# A minibinder for Typha dirigent protein 21-like

The target is dirigent protein 21-like from Typha, and the sequence used here may be one domain of it.

Target: MYVIDDSLTDGPSPTSAVVGRAQGFYMFASLKDSALLVNMNVVLTEGKYNGSTLAILGWDPILSPVRELSVVGGSGLFRMARGYVIWKTYLFNITTGDAVLELDVYAMQVKKCSVSN

Starting binder, 94 residues: SIYFQQNGMRPLAEFVRPALIDWLRRYKERRERGEKVPETSFEVRYSYDEDGDTLRIELTIRIKLDGKEYEMKFIADLPAPEGERLLAEIKRYI

Predicted starting complex, target first:
């Protein structure tokens, strides 16, 4: 099991503006295939979502050009969120293990239903 | 889109490198058997550092799935002798 604690940015360059952090872990999930189990929080640090999180859990076949992981929950503005993440490899350095991964997050927020005055 | 800036994962590199080569080999074998495979193109580029001691290899893989095109870039920075062997192995399969 290996730690994830990395920046989330608004562009592919490592100098792009930081919009959050990915924090959690991954582990190898297959004896035969290059697949990970990923369990992490997307911690948002910008805008109205600052301090809110999305909980991501999923199967990550590393060499697939595109894979889908699940939004299984969240906190703050994303309490009880559900959805999915389209996860693509932009760049992978096979010498260092450094990578840039493109994530498209589709999450449904639970809106409170107010009946008070 | 947001971008995950992954770093510090040397164990992942050791796993992915042989898996990438195996993926390329299997792709070639499927093509040679006449199997239908996703439309795929490869671009390989390489460069040496100033002293000629280190070889950088950039392999770009473009795959078309369900009318959408995806692009992945794989980079290696290796001592020149090892890099030259890896480059030759990649070229064997693309």
């Amino acid at each position: 099991m290996y730690v994830i604690d990395d920046s989330l940015t608004d562009g592919p360059s490592p100098t792009s503006a930081v919009v959050g952090r990915a924090q959690g872990f991954y582990m190898f999930a297959s004896l035969k295939d290059s697949a990970l189990l990923v369990n992490m929080n997307v911690v948002l640090t910008e805008g109205k979502y600052n301090g809110s999180t999305l909980a991501i859990l999923g199967w990550d076949p590393i060499l697939s050009p595109v894979r889908e992981l699940s939004v299984v929950g969240g906190s703050g503005l994303f309490r009880m969120a559900r959805g999915y993440v389209i996860w693509k490899t932009y760049l992978f350095n096979i010498t260092t293990g450094d990578a840039v991964l493109e994530l498209d997050v589709y999450a449904m927020q639970v809106k409170k239903c107010s009946v008070s005055n | 889109s947001i971008y995950f800036q992954q770093n510090g994962m040397r164990p992942l590199a050791e796993f992915v490198r042989p898996a990438l080569i195996d993926w390329l080999r299997r792709y070639k074998e499927r093509r040679e058997r006449g199997e239908k495979v996703p439309e795929t193109s490869f671009e390989v580029r390489y460069s040496y550092d100033e002293d000629g001691d280190t070889l950088r290899i950039e392999l770009t893989i473009r795959i078309k799935l369900d009318g959408k095109e995806y692009e992945m870039k794989f980079i290696a920075d290796l001592p020149a002798p090892e890099g030259e062997r890896l480059l030759a192995e990649i070229k064997r399969y693309i």

The site consists mostly of β-strands and their neighboring loops. The binder's first strand runs between target segments S7–T9 and A99–L103, its first helix lies against target F28, I62, L63 and I94, and its fourth strand pairs with target Y90–I94.

All structures and effects on binding here are computed, not measured, and may be mistaken. Each variant is built on and compared with the template, the best design so far. Substitutions always refer to the binder.

## The first strand and its surroundings

F4M with A13N and L78A decreases predicted affinity. Binder F4 fills a largely hydrophobic pocket lined by target I4, L8, A22, M40, W87, L101 and L103. Methionine keeps most of these neighbors but loses I4, and may fill the space less well than a rigid ring. On the helix, N13 trades target I94 for a hydrogen bond to the T95 backbone, while A78 gives up a marginal touch on T95.

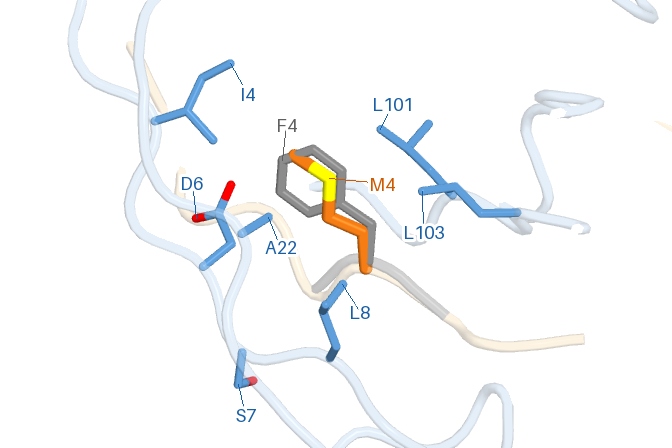
F4M near target I4, L8, A22, L101 and L103, with the old side chain in gray, the new one in orange and target residues in blue. Here and below, any dashes link polar atoms that lie close in one sampled model; the text goes by what most predictions agree on, which may be fewer bonds.

With S1T and G8K, the modelled interaction gets much weaker. Binder S1 hydrogen-bonds to target E102 and D104, whereas threonine bonds only to D104. In the loop after the strand, K8 retains glycine's backbone bond to target D98 and adds no contact. The missing bond or the loss of a flexible glycine could contribute.

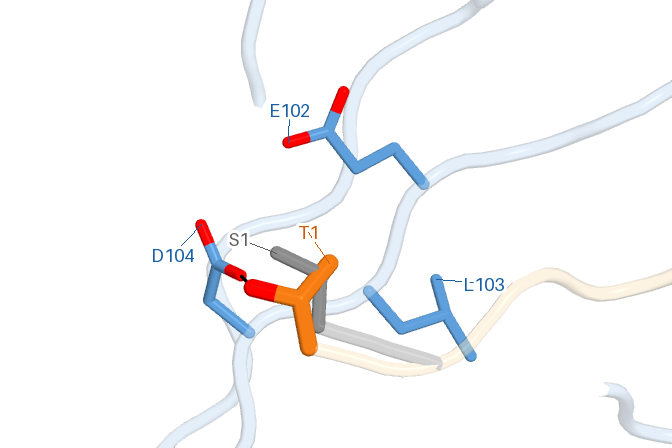
S1T beside target E102, L103 and D104.

The variant carrying S1H and I75Q ranks far worse. Histidine still bonds to both target acids, and Q75 preserves the fourth strand's backbone pairing and its contact with target L91 and N93. The contacts do not explain the drop, though a polar amide may suit L91 less well than isoleucine does.

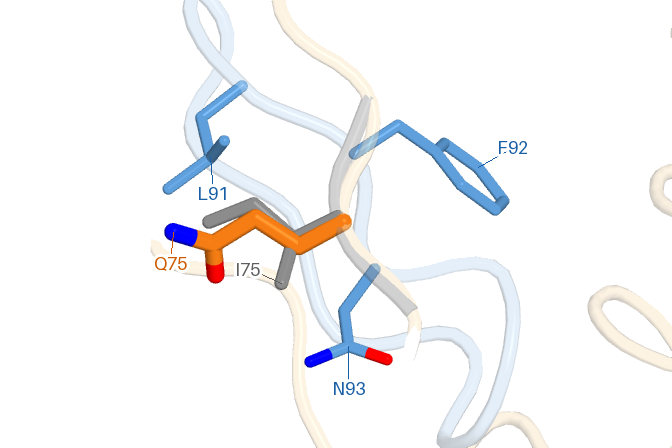
I75Q beside target L91, F92 and N93.

A13Q and A19G, both in the first helix, give a much poorer predicted binder. Q13 leaves target I94 for T95 while keeping T96, and position 19 only grazes the target with either residue. Binder F15 and L20 also lose target I62 and L63, respectively. Glycine tends to destabilize helices, so this face may be seated less firmly.

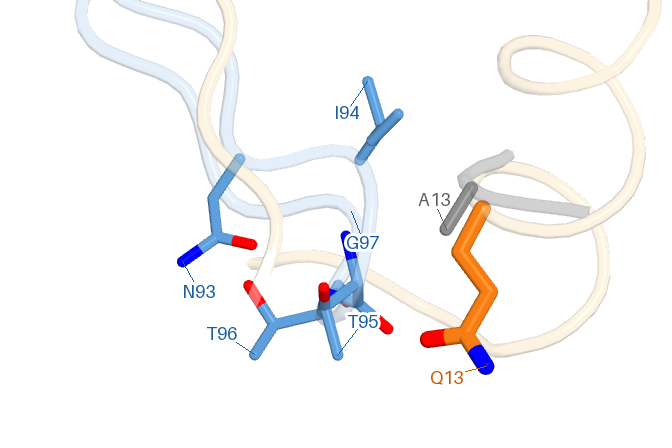
A13Q beside the target stretch from N93 to G97.

Combining S1N, Q5T and Q6Y lowers predicted affinity. Binder Q5 reaches target T9 and the backbone of P12 and S13 with hydrogen bonds, but the shorter threonine keeps only the strand pairing with S7. N1 loses the bond to target D104. Y6 exchanges a bond to the target G97 backbone for one to Y26, which apparently does not offset these losses.

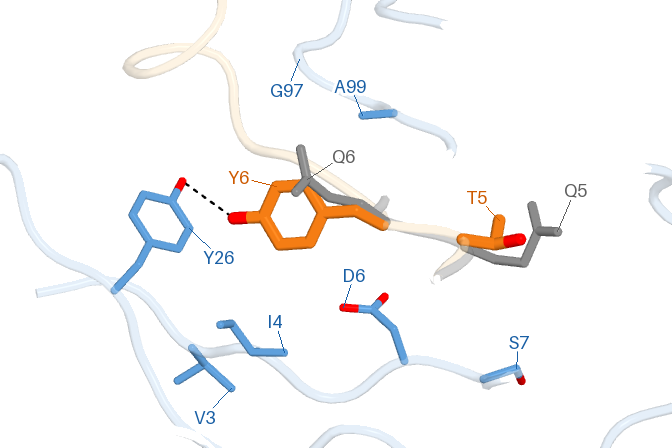
Q6Y and Q5T among target I4, D6, S7, Y26, G97 and A99.

Y3W with W23F leaves predicted affinity about the same. Binder Y3 lies against target D10–P12, V100 and E102, and the larger indole extends this to Y90 and the surface of T9. On the helix, F23 nearly lets go of target L63, and binder L20 loses it too. A gain and a loss may cancel, or both substitutions may be neutral.

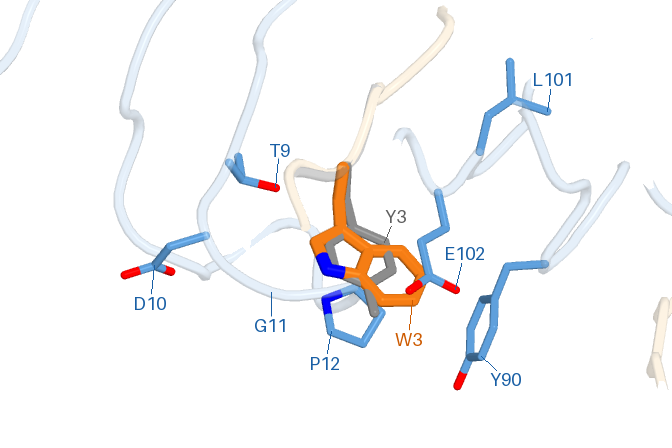
Y3W among target T9, D10, G11, P12, Y90 and E102.

For Q6G, R17M and F74L together, the modelled interaction gets weaker. G6 keeps only its backbone pairing with target A99, and M17 meets target I94 as arginine did. Binder F74 spans target L63, F92 and I94, while the smaller leucine reaches just F92. Binder F4 also loses target M40, W87 and L103, so hydrophobic contact thins in separate places.

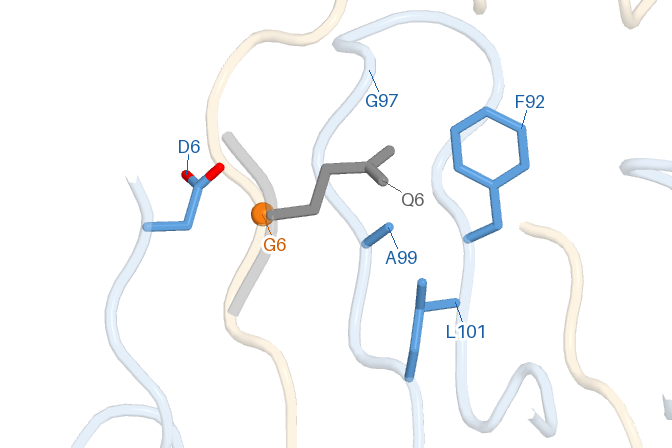
Q6G near target D6, G97, A99 and L101.

## The strand edges and the helix between them

Q6S, P11Y and I75L rank about level with the template. S6 drops the bond to the target G97 backbone but stays against A99, suggesting that this bond is dispensable. Y11 contacts target Y2 as proline did, and L75 reproduces the contacts of isoleucine with a similarly nonpolar side chain. The starting design remains the template.

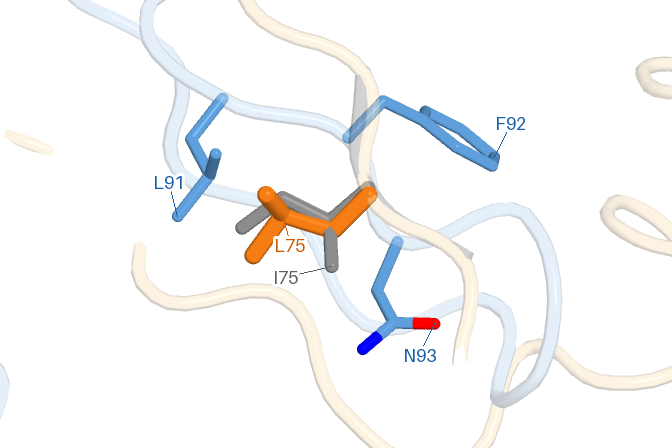
I75L beside target L91, F92 and N93.

Predicted affinity decreases with I2R and A13M. Arginine keeps the contact with target L8 and the backbone pairing with L103, but brings a charge into a nonpolar neighborhood. M13 spreads from target I94 and T96 onto F92, T95 and G97, while binder F4 loses target I4 and D6 and gains V42. The added bulk may shift the binder more than it improves the fit.

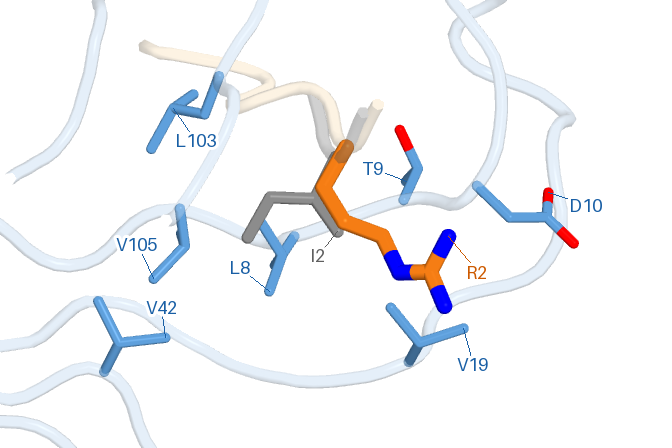
I2R near target L8, V19, V42, L103 and V105.

I2F, R10M and Y70P make a far poorer predicted binder. F2 moves from target L8 to V19 and V105, and M10 touches target T96 but lacks arginine's backbone bond to it. P70 keeps target P65 and V66 but loses K88. Proline has no backbone NH and fits strands badly, so it may also distort the fourth strand.

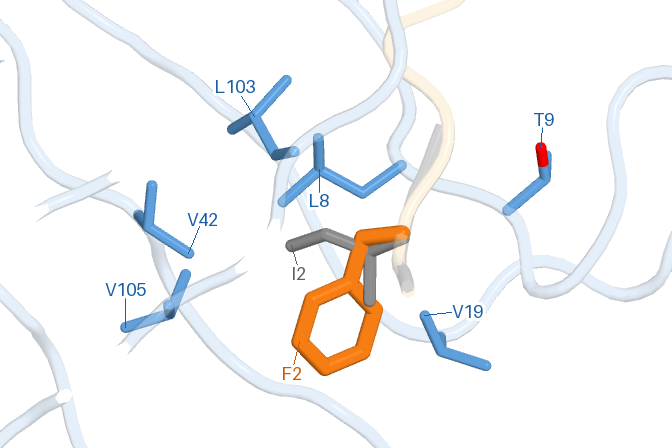
I2F near target L8, V19, L103 and V105.

With L12M, I63F and L86A, the design ranks much worse. M12 keeps target L36 and F92 but swaps F28 for Y26 and I62. F63 meets target P65 as isoleucine did, and A86 loses a faint contact with target I94. Binder A13, L20 and W23 each lose contact as well, perhaps because altered packing inside the binder moves the helix.

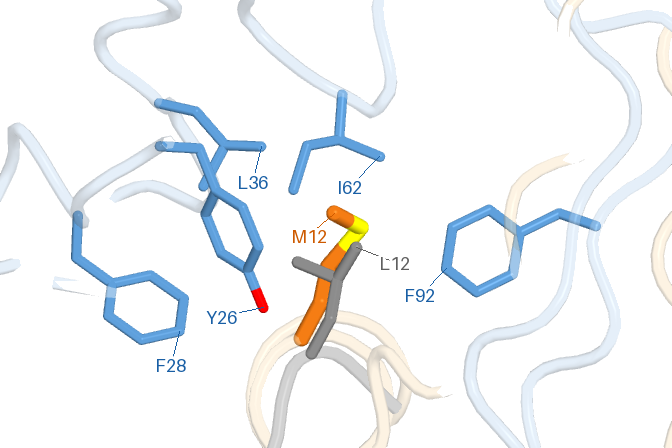
L12M among target Y26, F28, L36, I62 and F92.

M9L and A76L weaken the modelled interaction. In the binder loop, L9 stays against target Y26 but trades I4 for Y2. L76 adds bulk against target I94 without finding another partner. Binder A13 and F15 lose target T96 and I62, respectively, which could reflect crowding.

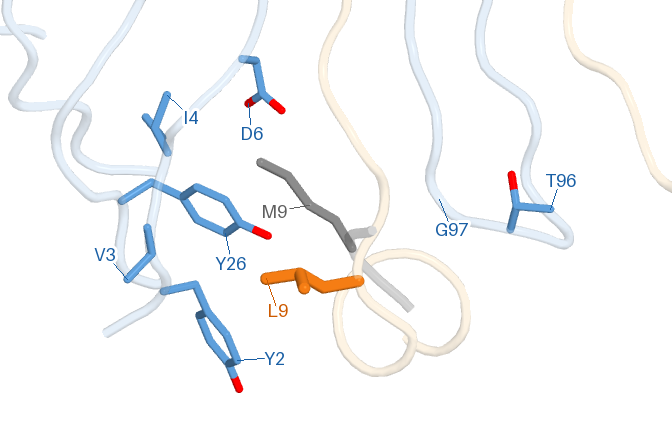
M9L near target Y2, I4 and Y26.

Y3W with K73L increases predicted affinity, and both substitutions enter the template. W3 again extends to target T9 and Y90. L73 keeps lysine's backbone pairing with target Y90 and F92 and its contact with L91, where an uncharged, hydrophobic side chain plausibly fits better. Y3W gave no net gain alongside W23F, so the benefit could come from K73L, from keeping binder W23 with the new indole, or from both.

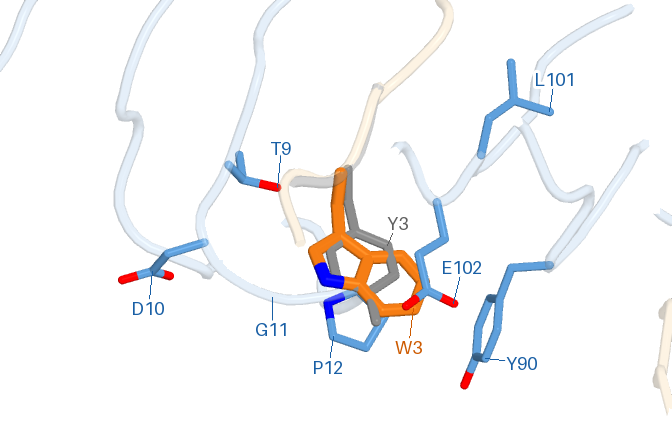
Y3W beside target T9, G11, P12, Y90 and E102.

## The N-terminal strand, loop and helix

Adding S1Y and Q6T to this template makes the modelled interaction much weaker. Y1 rests against target D104 but forms neither of serine's hydrogen bonds to the acidic pair. T6 bonds to target D6 in place of G97. Since Q6S also lacked the G97 bond without a net penalty, position 1 or the branched shape of threonine is a likelier cause.

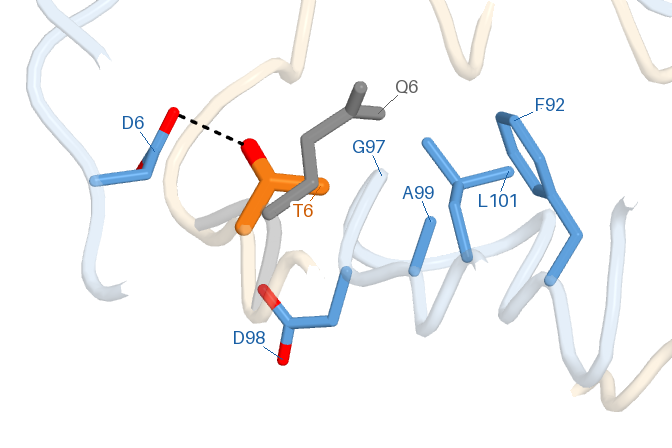
Q6T near target D6, G97, A99 and L101.

The combination of F15L, L20Q and I63M is a poorer predicted binder. L15 keeps target F28 and S34 but no longer reaches I62, and the polar Q20 keeps L63 but loses I94. M63 still meets target P65. Binder F74 also loses target L63, consistent with less complete cover of this hydrophobic patch.

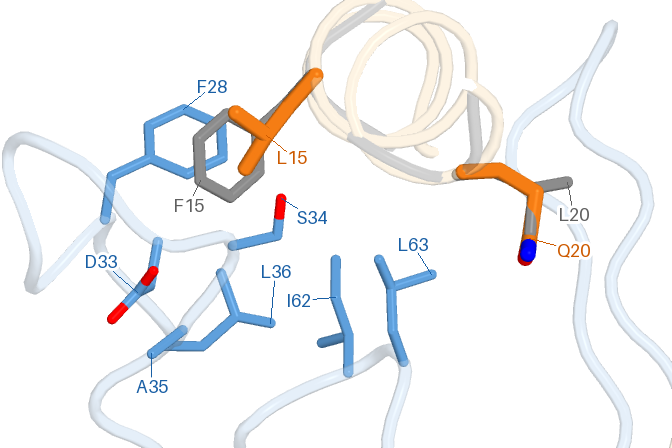
F15L and L20Q near target F28, S34, I62 and L63.

G8L, M9D and R56H together rank better and are carried into the template. Where methionine only rested against target Y26, D9 also hydrogen-bonds to it and gains a backbone bond with G97. Binder L8 keeps the backbone bond to target D98, and position 56 makes no stable target contact with either residue. The new polar anchoring is a plausible explanation, although no variant isolates it.

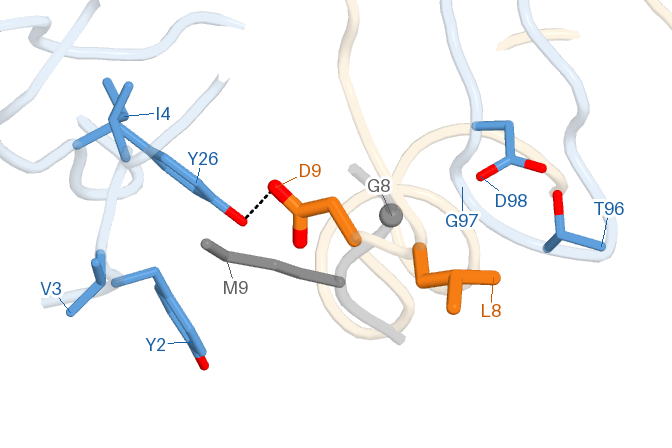
M9D and G8L near target Y26, T96, G97 and D98.

With A13L, V16T and I75M, predicted affinity decreases. L13 adds target T96 and G97 to I94, but binder Q6 and D9 both lose their bonds to G97, as if the larger side chain crowded that loop. T16 puts a hydroxyl against the nonpolar target I62 and F92, and M75 retains the contacts of isoleucine.

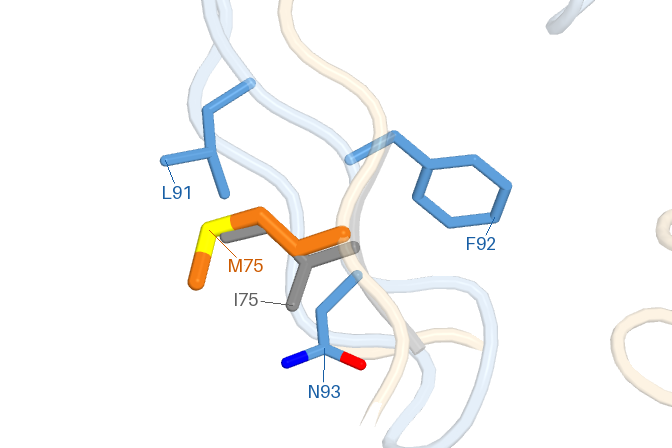
I75M beside target L91, F92 and N93.

D9Q paired with A19N ranks worse. Q9 keeps the bonds to target Y26 and G97 and adds one to the V3 backbone, while N19 gains a bond to target S34. However, binder L12 trades target F92 for F28, and W23 loses L63. The extra hydrogen bonds may not repay the cost of burying polar groups and shifting the helix.

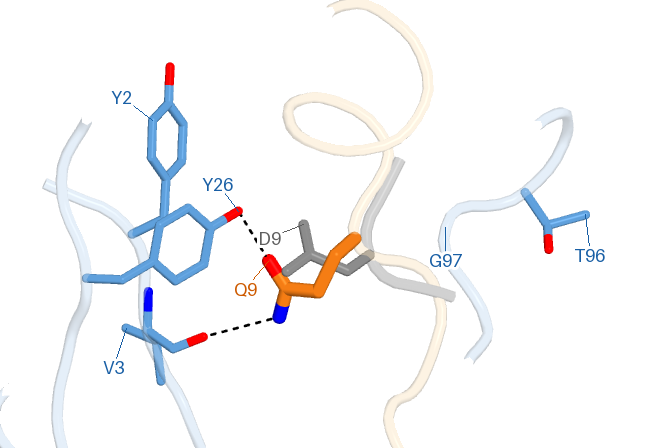
D9Q near target V3, Y26 and G97.

Q5M, Q6M and L8Y yield a weaker modelled interaction. M5 touches target P12 and V100 but cannot make glutamine's side-chain bonds to T9 and the G11–S13 backbone. M6 reaches target I4, Y26 and L101. Y8 settles against target Y26, L36 and F92 and takes over the G97 backbone bond from binder D9. The added nonpolar contact apparently does not replace the original polar network.

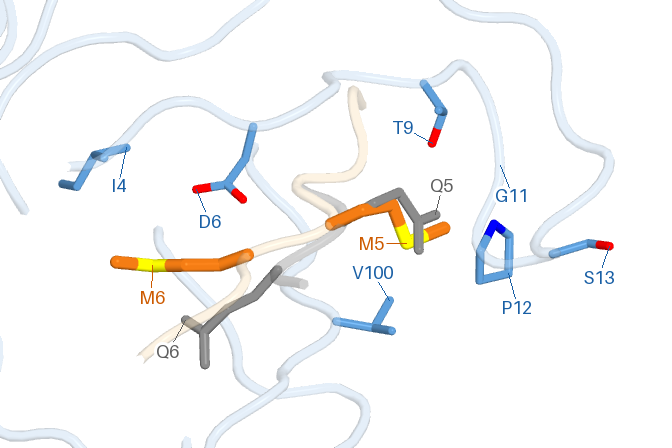
Q5M and Q6M among target I4, D6, T9, G11–S13 and V100.

## The resulting interface

The best design carries Y3W, G8L, M9D, R56H and K73L. It ranks better than the starting binder, and its interface is predicted with confidence.

Final binder: SIWFQQNLDRPLAEFVRPALIDWLRRYKERRERGEKVPETSFEVRYSYDEDGDTLHIELTIRIKLDGKEYEMLFIADLPAPEGERLLAEIKRYI

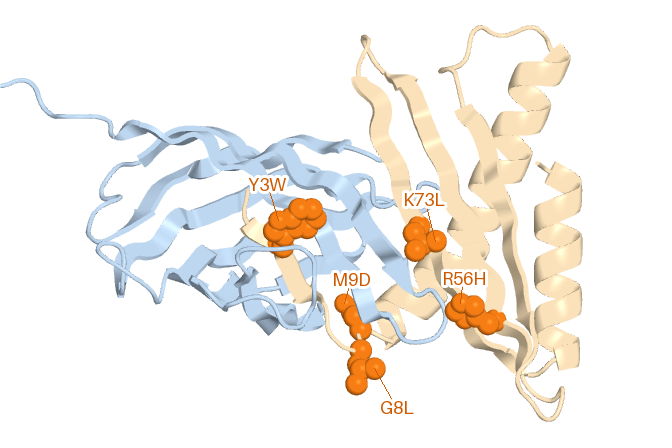
The final complex, with the target in pale blue, the binder in pale orange and side chains that differ from the start as orange spheres.

## What this target wants from a binder

Every variant combines substitutions, so preferences at individual positions are inferences. The predictions favor backbone pairing at both strand edges: binder residues 2–6 with target S7, T9, A99, L101 and L103, and binder residues 73 and 75 with target Y90, F92 and I94.

On the binder's first strand, they favor serine at 1 beside the target's acidic pair, isoleucine at 2, a large aromatic at 3, phenylalanine in the pocket at 4, and glutamine at 5 to reach the target's loop backbone. Position 6 appears to accept glutamine or serine. In the following binder loop, the favored pair is leucine at 8 and aspartate at 9, with the aspartate bonded to target Y26 and G97.

Elsewhere, the predictions favor hydrophobic cover of target F28, I62, L63, L91, F92 and I94 by binder L12, F15, V16, L20, W23, L73, F74 and an isoleucine or leucine at 75. Alanine appears to suit binder positions 13 and 76, and every variant enlarging either ranks worse. The predictions argue against replacing these hydrophobic side chains with polar or smaller ones, putting glycine in the helix or proline in the fourth strand, and adding new contacts at the expense of those already holding the strands and helix in place.